Side-chain requirements of a nanobody against an MPN domain-containing protein

The site on this MPN domain-containing protein from Rhodospirillales places nonpolar side chains among acidic and basic ones, across helices, strands and loops. A binder must therefore cover hydrophobic surface without stranding charges that were previously solvated. The structures and binding effects described here were a model's informed guesses, and none was measured.

Target: MIILPDPLRRALIDTAVAARPHECCGLLVGRTVDGTTTIVDRIAPSRNVTLGAPASSFEIDPQLRLSLMRSLRGSSEAIIGHYHSHPRTTAEPSARDLSRVYEPDLVWLIIGLGSGSGPELRAWRYDQEAAGFAPLPIASAAPTKPSMTAHDQKPGAEPPCRRS

Starting nanobody: QVQLVESGGGSVQPGESLRLSCQASGRVSFSFTMAWYRQAPGKQRELVARISKNGETTYGDSAWGRFTISRDNTRNTVYLQMTSLNVEDTAVYYCNGVLLEFEPFLVLRLYWGRGTQVTVSS

Computed backbone of the complex, before any changes:
Amino acid sequence: MIILPDPLRRALIDTAVAARPHECCGLLVGRTVDGTTTIVDRIAPSRNVTLGAPASSFEIDPQLRLSLMRSLRGSSEAIIGHYHSHPRTTAEPSARDLSRVYEPDLVWLIIGLGSGSGPELRAWRYDQEAAGFAPLPIASAAPTKPSMTAHDQKPGAEPPCRRS
Amino acid sequence: QVQLVESGGGSVQPGESLRLSCQASGRVSFSFTMAWYRQAPGKQRELVARISKNGETTYGDSAWGRFTISRDNTRNTVYLQMTSLNVEDTAVYYCNGVLLEFEPFLVLRLYWGRGTQVTVSS
């Protein structure tokens, strides 16, 4: 499962729309918690440095990847995936995407801007047993904890420190 | 370091108005969608209003017709004008938004403010 807050999801879609007719791309920075849930904390947009047609191909700038790896050294965050857009098609992996799986554990976010129902964002991970991309569930936010929020917002002072 | 700082909360009587402000502090290159949420005691956090980078607005059911969201992109500030307040509007109001900031490279990150209390009581 991947956690992608709705505001970040909307920002990715806005970025993909603004890049038309070209594919946009970039890196996802976040954390894996409890061994199975991946949280997207930040997004690092990349120039699309593809040598192919930029309306139908993408390549993330290697300098961005190197800079990000240096920045993340020693932190609890890591590169957990990447994103790109399909300006004219759906949010599904293409044959070209499948041929470029180098790190099968990374999350792929794909933004489809094809006609019909409007912009769509989906998450995928390569599944070696199926020899293809498997969809990942997206949760929009971490669950709100009413008891913790109630305690944090309860007006009412803890007993004041006596003295001073 | 980038933060969202809310102001303008306080206590008012039913029927009165308040204006909330939320300003991004720090070096922000661009702001995407900005929003106000609220959470009353014992309730789930709910959307109050949202404004896109282009000025398009969306309102939650509780805010319809009474609240107006606006933004000043040059100051990285979002406002919530609240009118005709009633006791059900008593809550902590949180600002959030996706900001494009510069570290060694451009980064998009979601920020939440600490919240500002609005209390409506007679």

Residues were numbered sequentially along each chain, without an antibody scheme. Each round introduced substitutions into the reference, the best nanobody so far, which changed only when a variant surpassed it.

Round 1. F32L/R50V altered CDR1's F32, which lay against target A11 and D14, and CDR2's R50, which lay against target R10 despite their like charges. With this pair, the complex seemed far more loosely bound in the prediction. No reliable pose emerged, and any relief of repulsion may have been outweighed by lost packing.

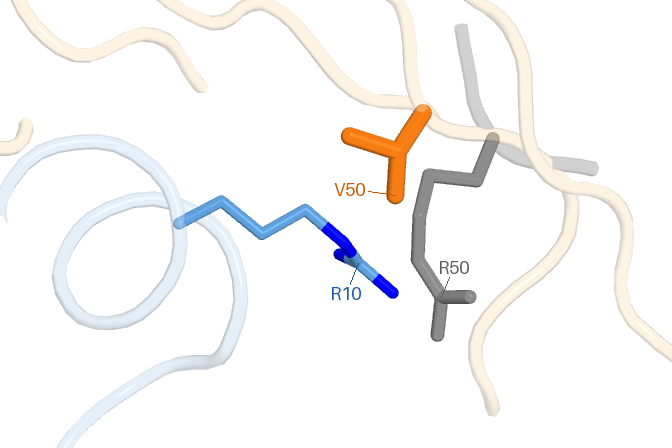
R50V near target R10, with the old side chain gray, the new one orange and target residues blue. Dashes in these pictures mark polar contacts in a single prediction; some don't hold up in repeat predictions, and the text doesn't count them.

Round 2. L110H replaced a CDR3 leucine nestled against target P5, P7 and L8. The predicted result was a large regression from the reference. The binder could not be placed with confidence, plausibly because a flat, polar imidazole suited this hydrophobic patch poorly.

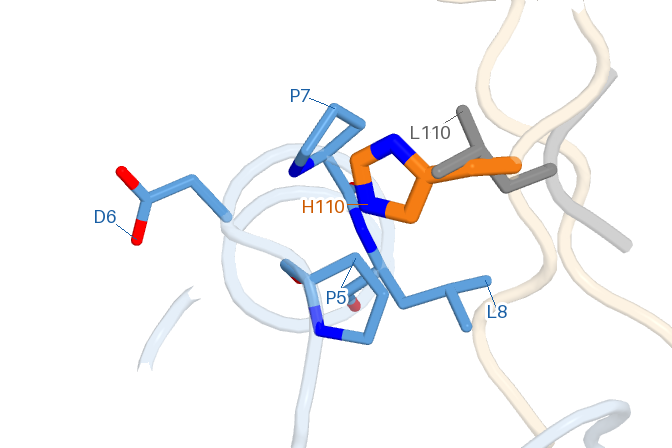
L110H overlaid on the earlier pose, with target P5, D6, P7 and L8.

Round 3. R50D/V98Y/V107L/L110F changed R50 and L110 together with two CDR3 valines: V98, on target P7, L8 and A11, and V107, on target R42. Following these substitutions, the modelled complex showed severely impaired binding. Its pose was uncertain. Two new rings may have crowded the area around target P7, although no single cause was isolated.

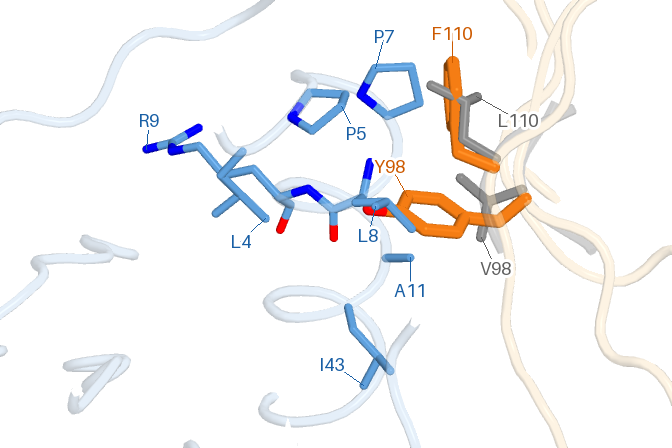
V98Y and L110F overlaid on the earlier pose, with target residues including P5, P7, L8 and A11.

Round 4. V98I/L108W enlarged V98 and CDR3's L108, which touched target I43 and P45 and formed a backbone hydrogen bond with I43. Weaker binding was computed for the pair. W108 kept those contacts and reached target A11, L12 and T15, but I98 lost A11, the pose shifted, and binder E103 and V107 disengaged from target R42. The added bulk apparently displaced the loop.

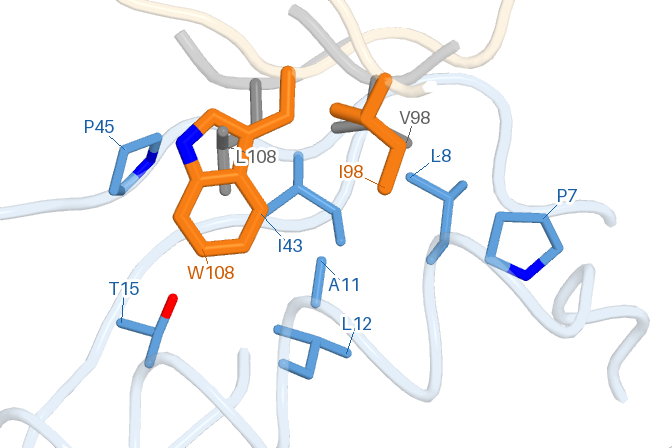
L108W and V98I, with target P7, L8, A11, L12, T15, I43 and P45.

Round 5. T33N/N96W/V98M/F105Y involved V98, two residues that grazed the target (T33 at D14, N96 at P7), and CDR3's F105, which rested on helical target residues L64, S67, L68 and S71. Upon these changes, the complex was predicted to form far less readily. No dependable pose remained to explain why, though excess volume near target P7 was again possible.

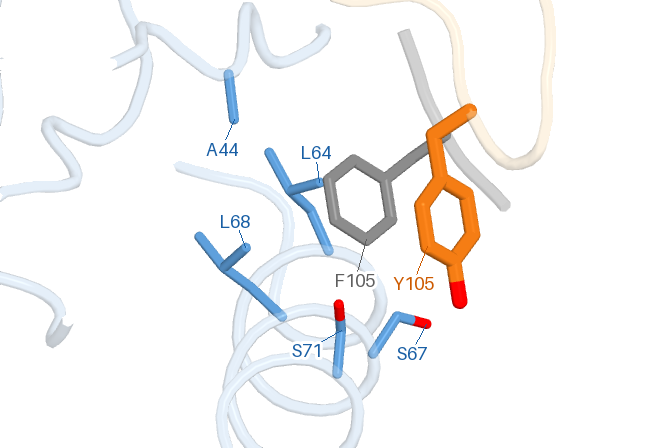
F105Y overlaid on the earlier pose, with target A44, L64, S67, L68 and S71.

Round 6. F32L/V107T/L108A/R109H revisited F32, V107 and L108 and replaced CDR3's R109, which lay against the like-charged target R42. With this set, the modelled complex seemed more loosely bound. In a shifted pose, T107 and H109 both hydrogen-bonded to target R42, but E103 lost its salt bridge there, L32 had no stable contact, and A108 lost target P45 while keeping its backbone bond. Reduced packing probably outweighed the polar gains.

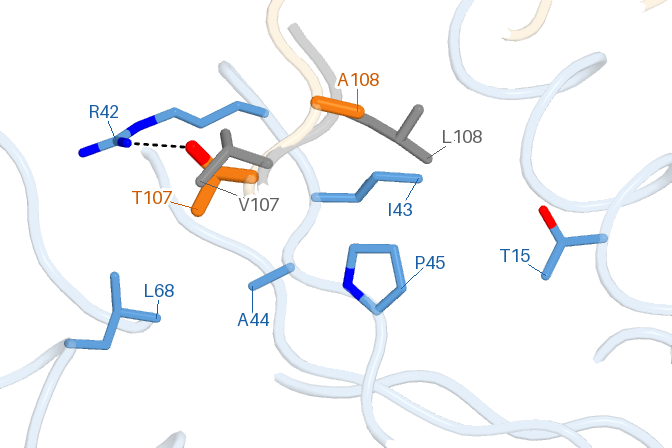
L108A and V107T, with target residues including R42, I43, A44 and P45.

Round 7. R50Y/L106T/V107Y/R109Y changed R50, both V107 and R109 on target R42, and CDR3's L106, which brushed target I43, A44 and P45. The prediction placed this variant far behind the reference. No convincing pose was found; two tyrosines may have been too bulky beside target R42.

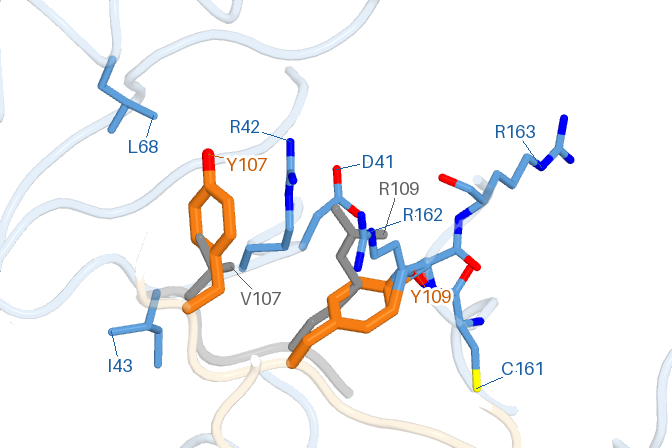
V107Y and R109Y overlaid on the earlier pose, with target residues including D41, R42 and I43.

Round 8. V98L/E103D lengthened the valine on target P7, L8 and A11 and shortened the CDR3 glutamate paired with target R42. Following these conservative changes, predicted binding was greatly impaired. The pose was unresolved. Since every replacement of V98 so far had been larger, limited room there was a plausible but unisolated explanation.

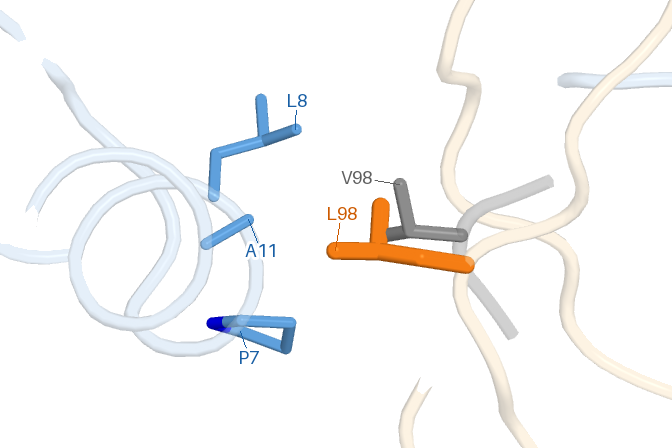
V98L with target P7, L8 and A11.

Round 9. F32Q/E103P removed the ring on target A11 and D14 and the carboxylate at target R42. The computation gave weaker binding. The binder adopted a different pose, in which Q32 only skimmed its former partners and P103 had no persistent contact. Lost aromatic packing or a constrained loop could have been responsible.

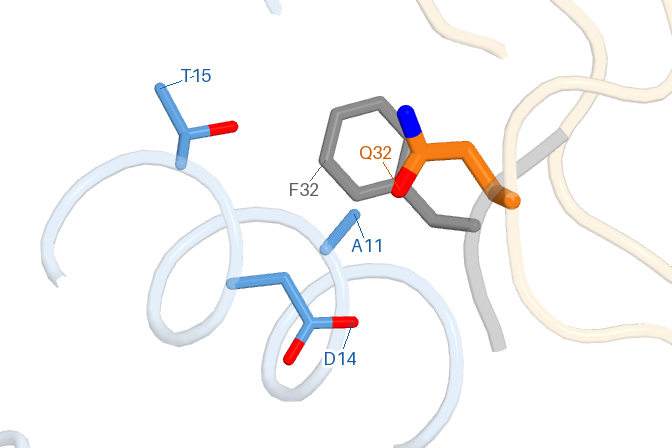
F32Q with target A11, D14 and T15.

Round 10. K53E/V98Y/L106I/L108D altered CDR2's K53, which touched target D14, along with V98 and the two leucines beside target I43 and P45. Upon substitution, the complex was expected to form much less readily. In a different pose, I106 took over the backbone bond to target I43, D108 moved to target P7, Y98 was displaced toward target K145 and P146, and E53 lost contact. A carboxylate probably could not occupy the nonpolar seat of L108.

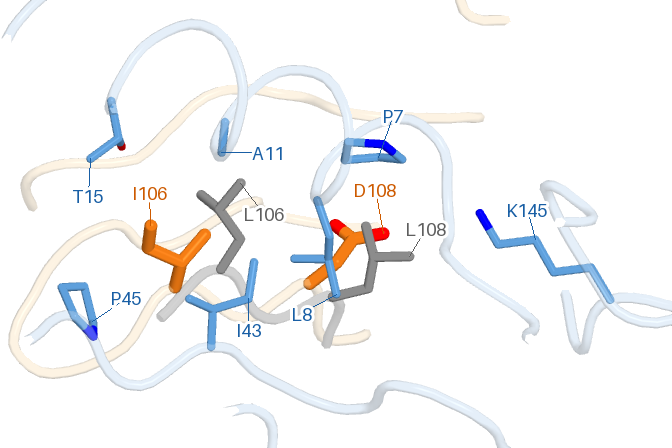
L108D and L106I, with the old binder overlaid on the new pose and target residues including P7, A11, I43 and P45.

Round 11. F32Y added a hydroxyl to the ring on target A11 and D14. With this substitution, the predicted complex seemed more tightly bound, and the variant became the reference. Y32 preserved the packing and hydrogen-bonded to target T15, the likely source of the gain. The pose shifted and the salt bridge from E103 to target R42 disappeared, suggesting that it was dispensable.

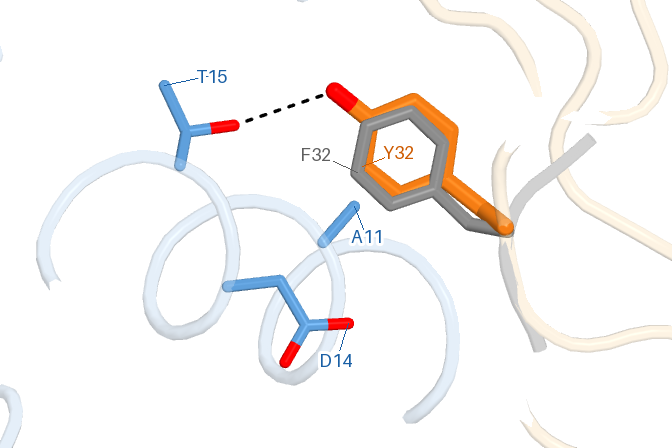
F32Y with target A11, D14 and T15.

Round 12. F105Y/L108R changed the phenylalanine on the target helix around L68 and the leucine on target I43 and P45. The modelled outcome was a steep regression from the reference. No pose was trustworthy, but charge at position 108 was again a likely liability, and the added hydroxyl may also have fitted poorly.

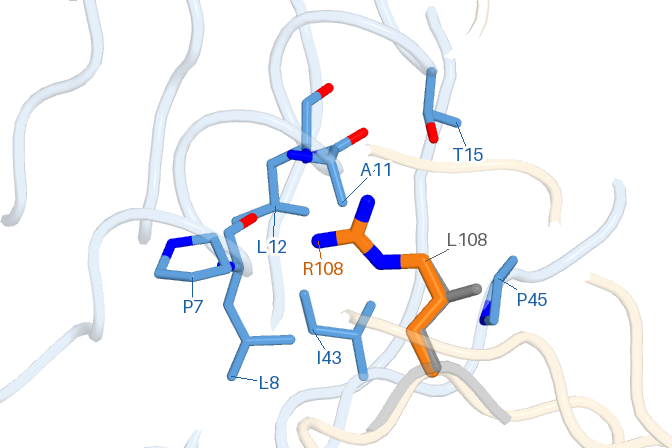
L108R overlaid on the earlier pose, with target residues including A11, L12, I43 and P45.

Round 13. P104D/F105V/L106I/V107T rewrote a CDR3 stretch in which P104 had no steady partner, F105 covered the target helix, L106 grazed the strand and V107 touched target R42. Following these changes, the complex showed improved predicted binding, and all four were carried forward. D104 brushed target S71, V105 retained target S67 and L68, and I106 remained peripheral. T107 hydrogen-bonded to target R42 and packed along R42 to A44. As the pose shifted, binder R109 paired with target E77 and K53 left target D14. Threonine, shaped like valine but polar, may have helped, although it had also featured in the weaker variant of round 6.

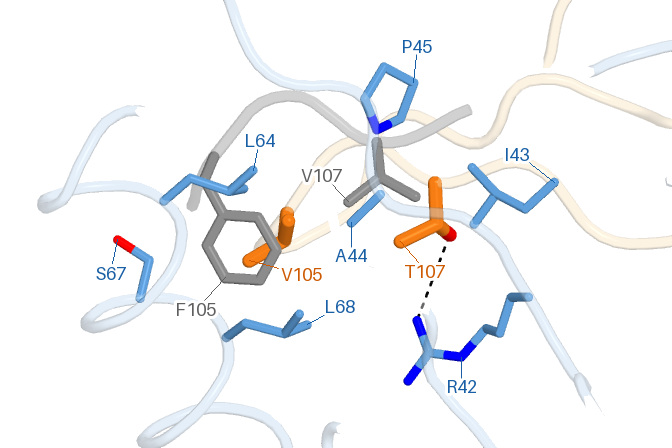
F105V and V107T, with target R42 to P45, L64, S67 and L68.

Round 14. S29K/L100R placed basic residues at CDR1 and CDR3 positions without steady target contacts. Tighter binding was computed, making this variant the reference. Neither new side chain engaged the target, so direct contacts did not explain the gain. The pose shifted: framework Y37 met target D6 and P7, hydrogen-bonding to D6, and R50's charge moved away from target R10, while Y32 lost target A11 and its bond to T15.

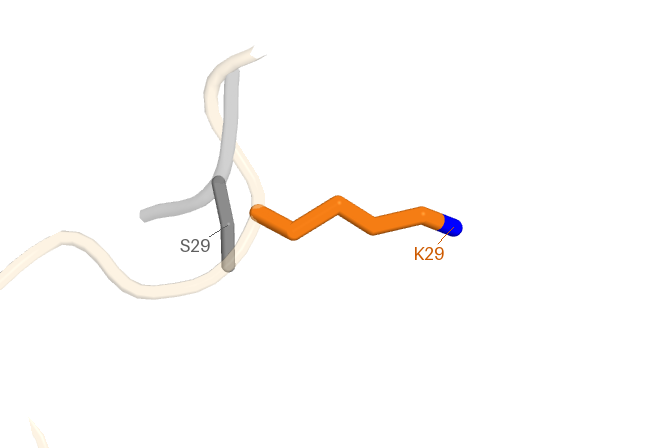
S29K, with the old binder overlaid on the new pose and no target residue close enough to draw.

Round 15. R50K/L110F replaced R50, by now salt-bridged to target D14 while still touching R10, and the leucine on target P5, P7 and L8. Upon these substitutions, the complex was predicted to form far less readily. No credible pose resulted. Lysine kept the charge but not the guanidinium geometry, and a ring at 110 may again have been the wrong shape.

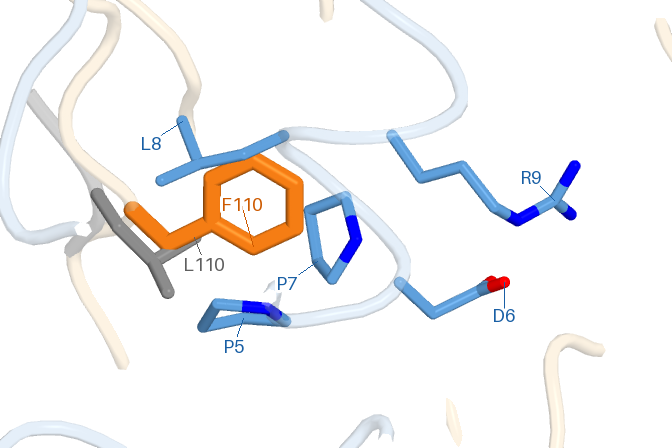
L110F overlaid on the earlier pose, with target P5 to R9.

The best design overall was that of round 14, carrying S29K/F32Y/L100R/P104D/F105V/L106I/V107T. It had a confidently modelled interface and was predicted to bind far better than the starting nanobody.

Final nanobody: QVQLVESGGGSVQPGESLRLSCQASGRVKFSYTMAWYRQAPGKQRELVARISKNGETTYGDSAWGRFTISRDNTRNTVYLQMTSLNVEDTAVYYCNGVLREFEDVITLRLYWGRGTQVTVSS

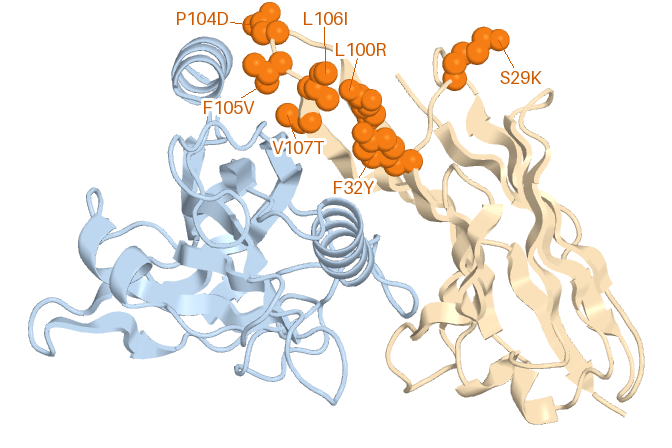
The final complex, with the target pale blue, the binder pale orange and side chains differing from the start as orange spheres.

The predictions favored compact aliphatic side chains on the target's nonpolar patches: binder V98 and L110 around target P7, L108 on target P45 with its backbone bonded to I43, and V105 on target L64, S67 and L68. Framework Y37 and W112 also covered target P7. At the polar margins, the favored arrangement set binder T107 against target R42, R50 against target D14 and Y37 against target D6. Tyrosine was preferred at position 32, although its hydrogen bond did not persist.

The predictions disfavored rings at 110, larger residues at 98, charge or a marked change of size at 108, tyrosine at 105 and replacement of R50. Only F32Y and L110H were tested alone, so the other preferences remained inferences from combined substitutions.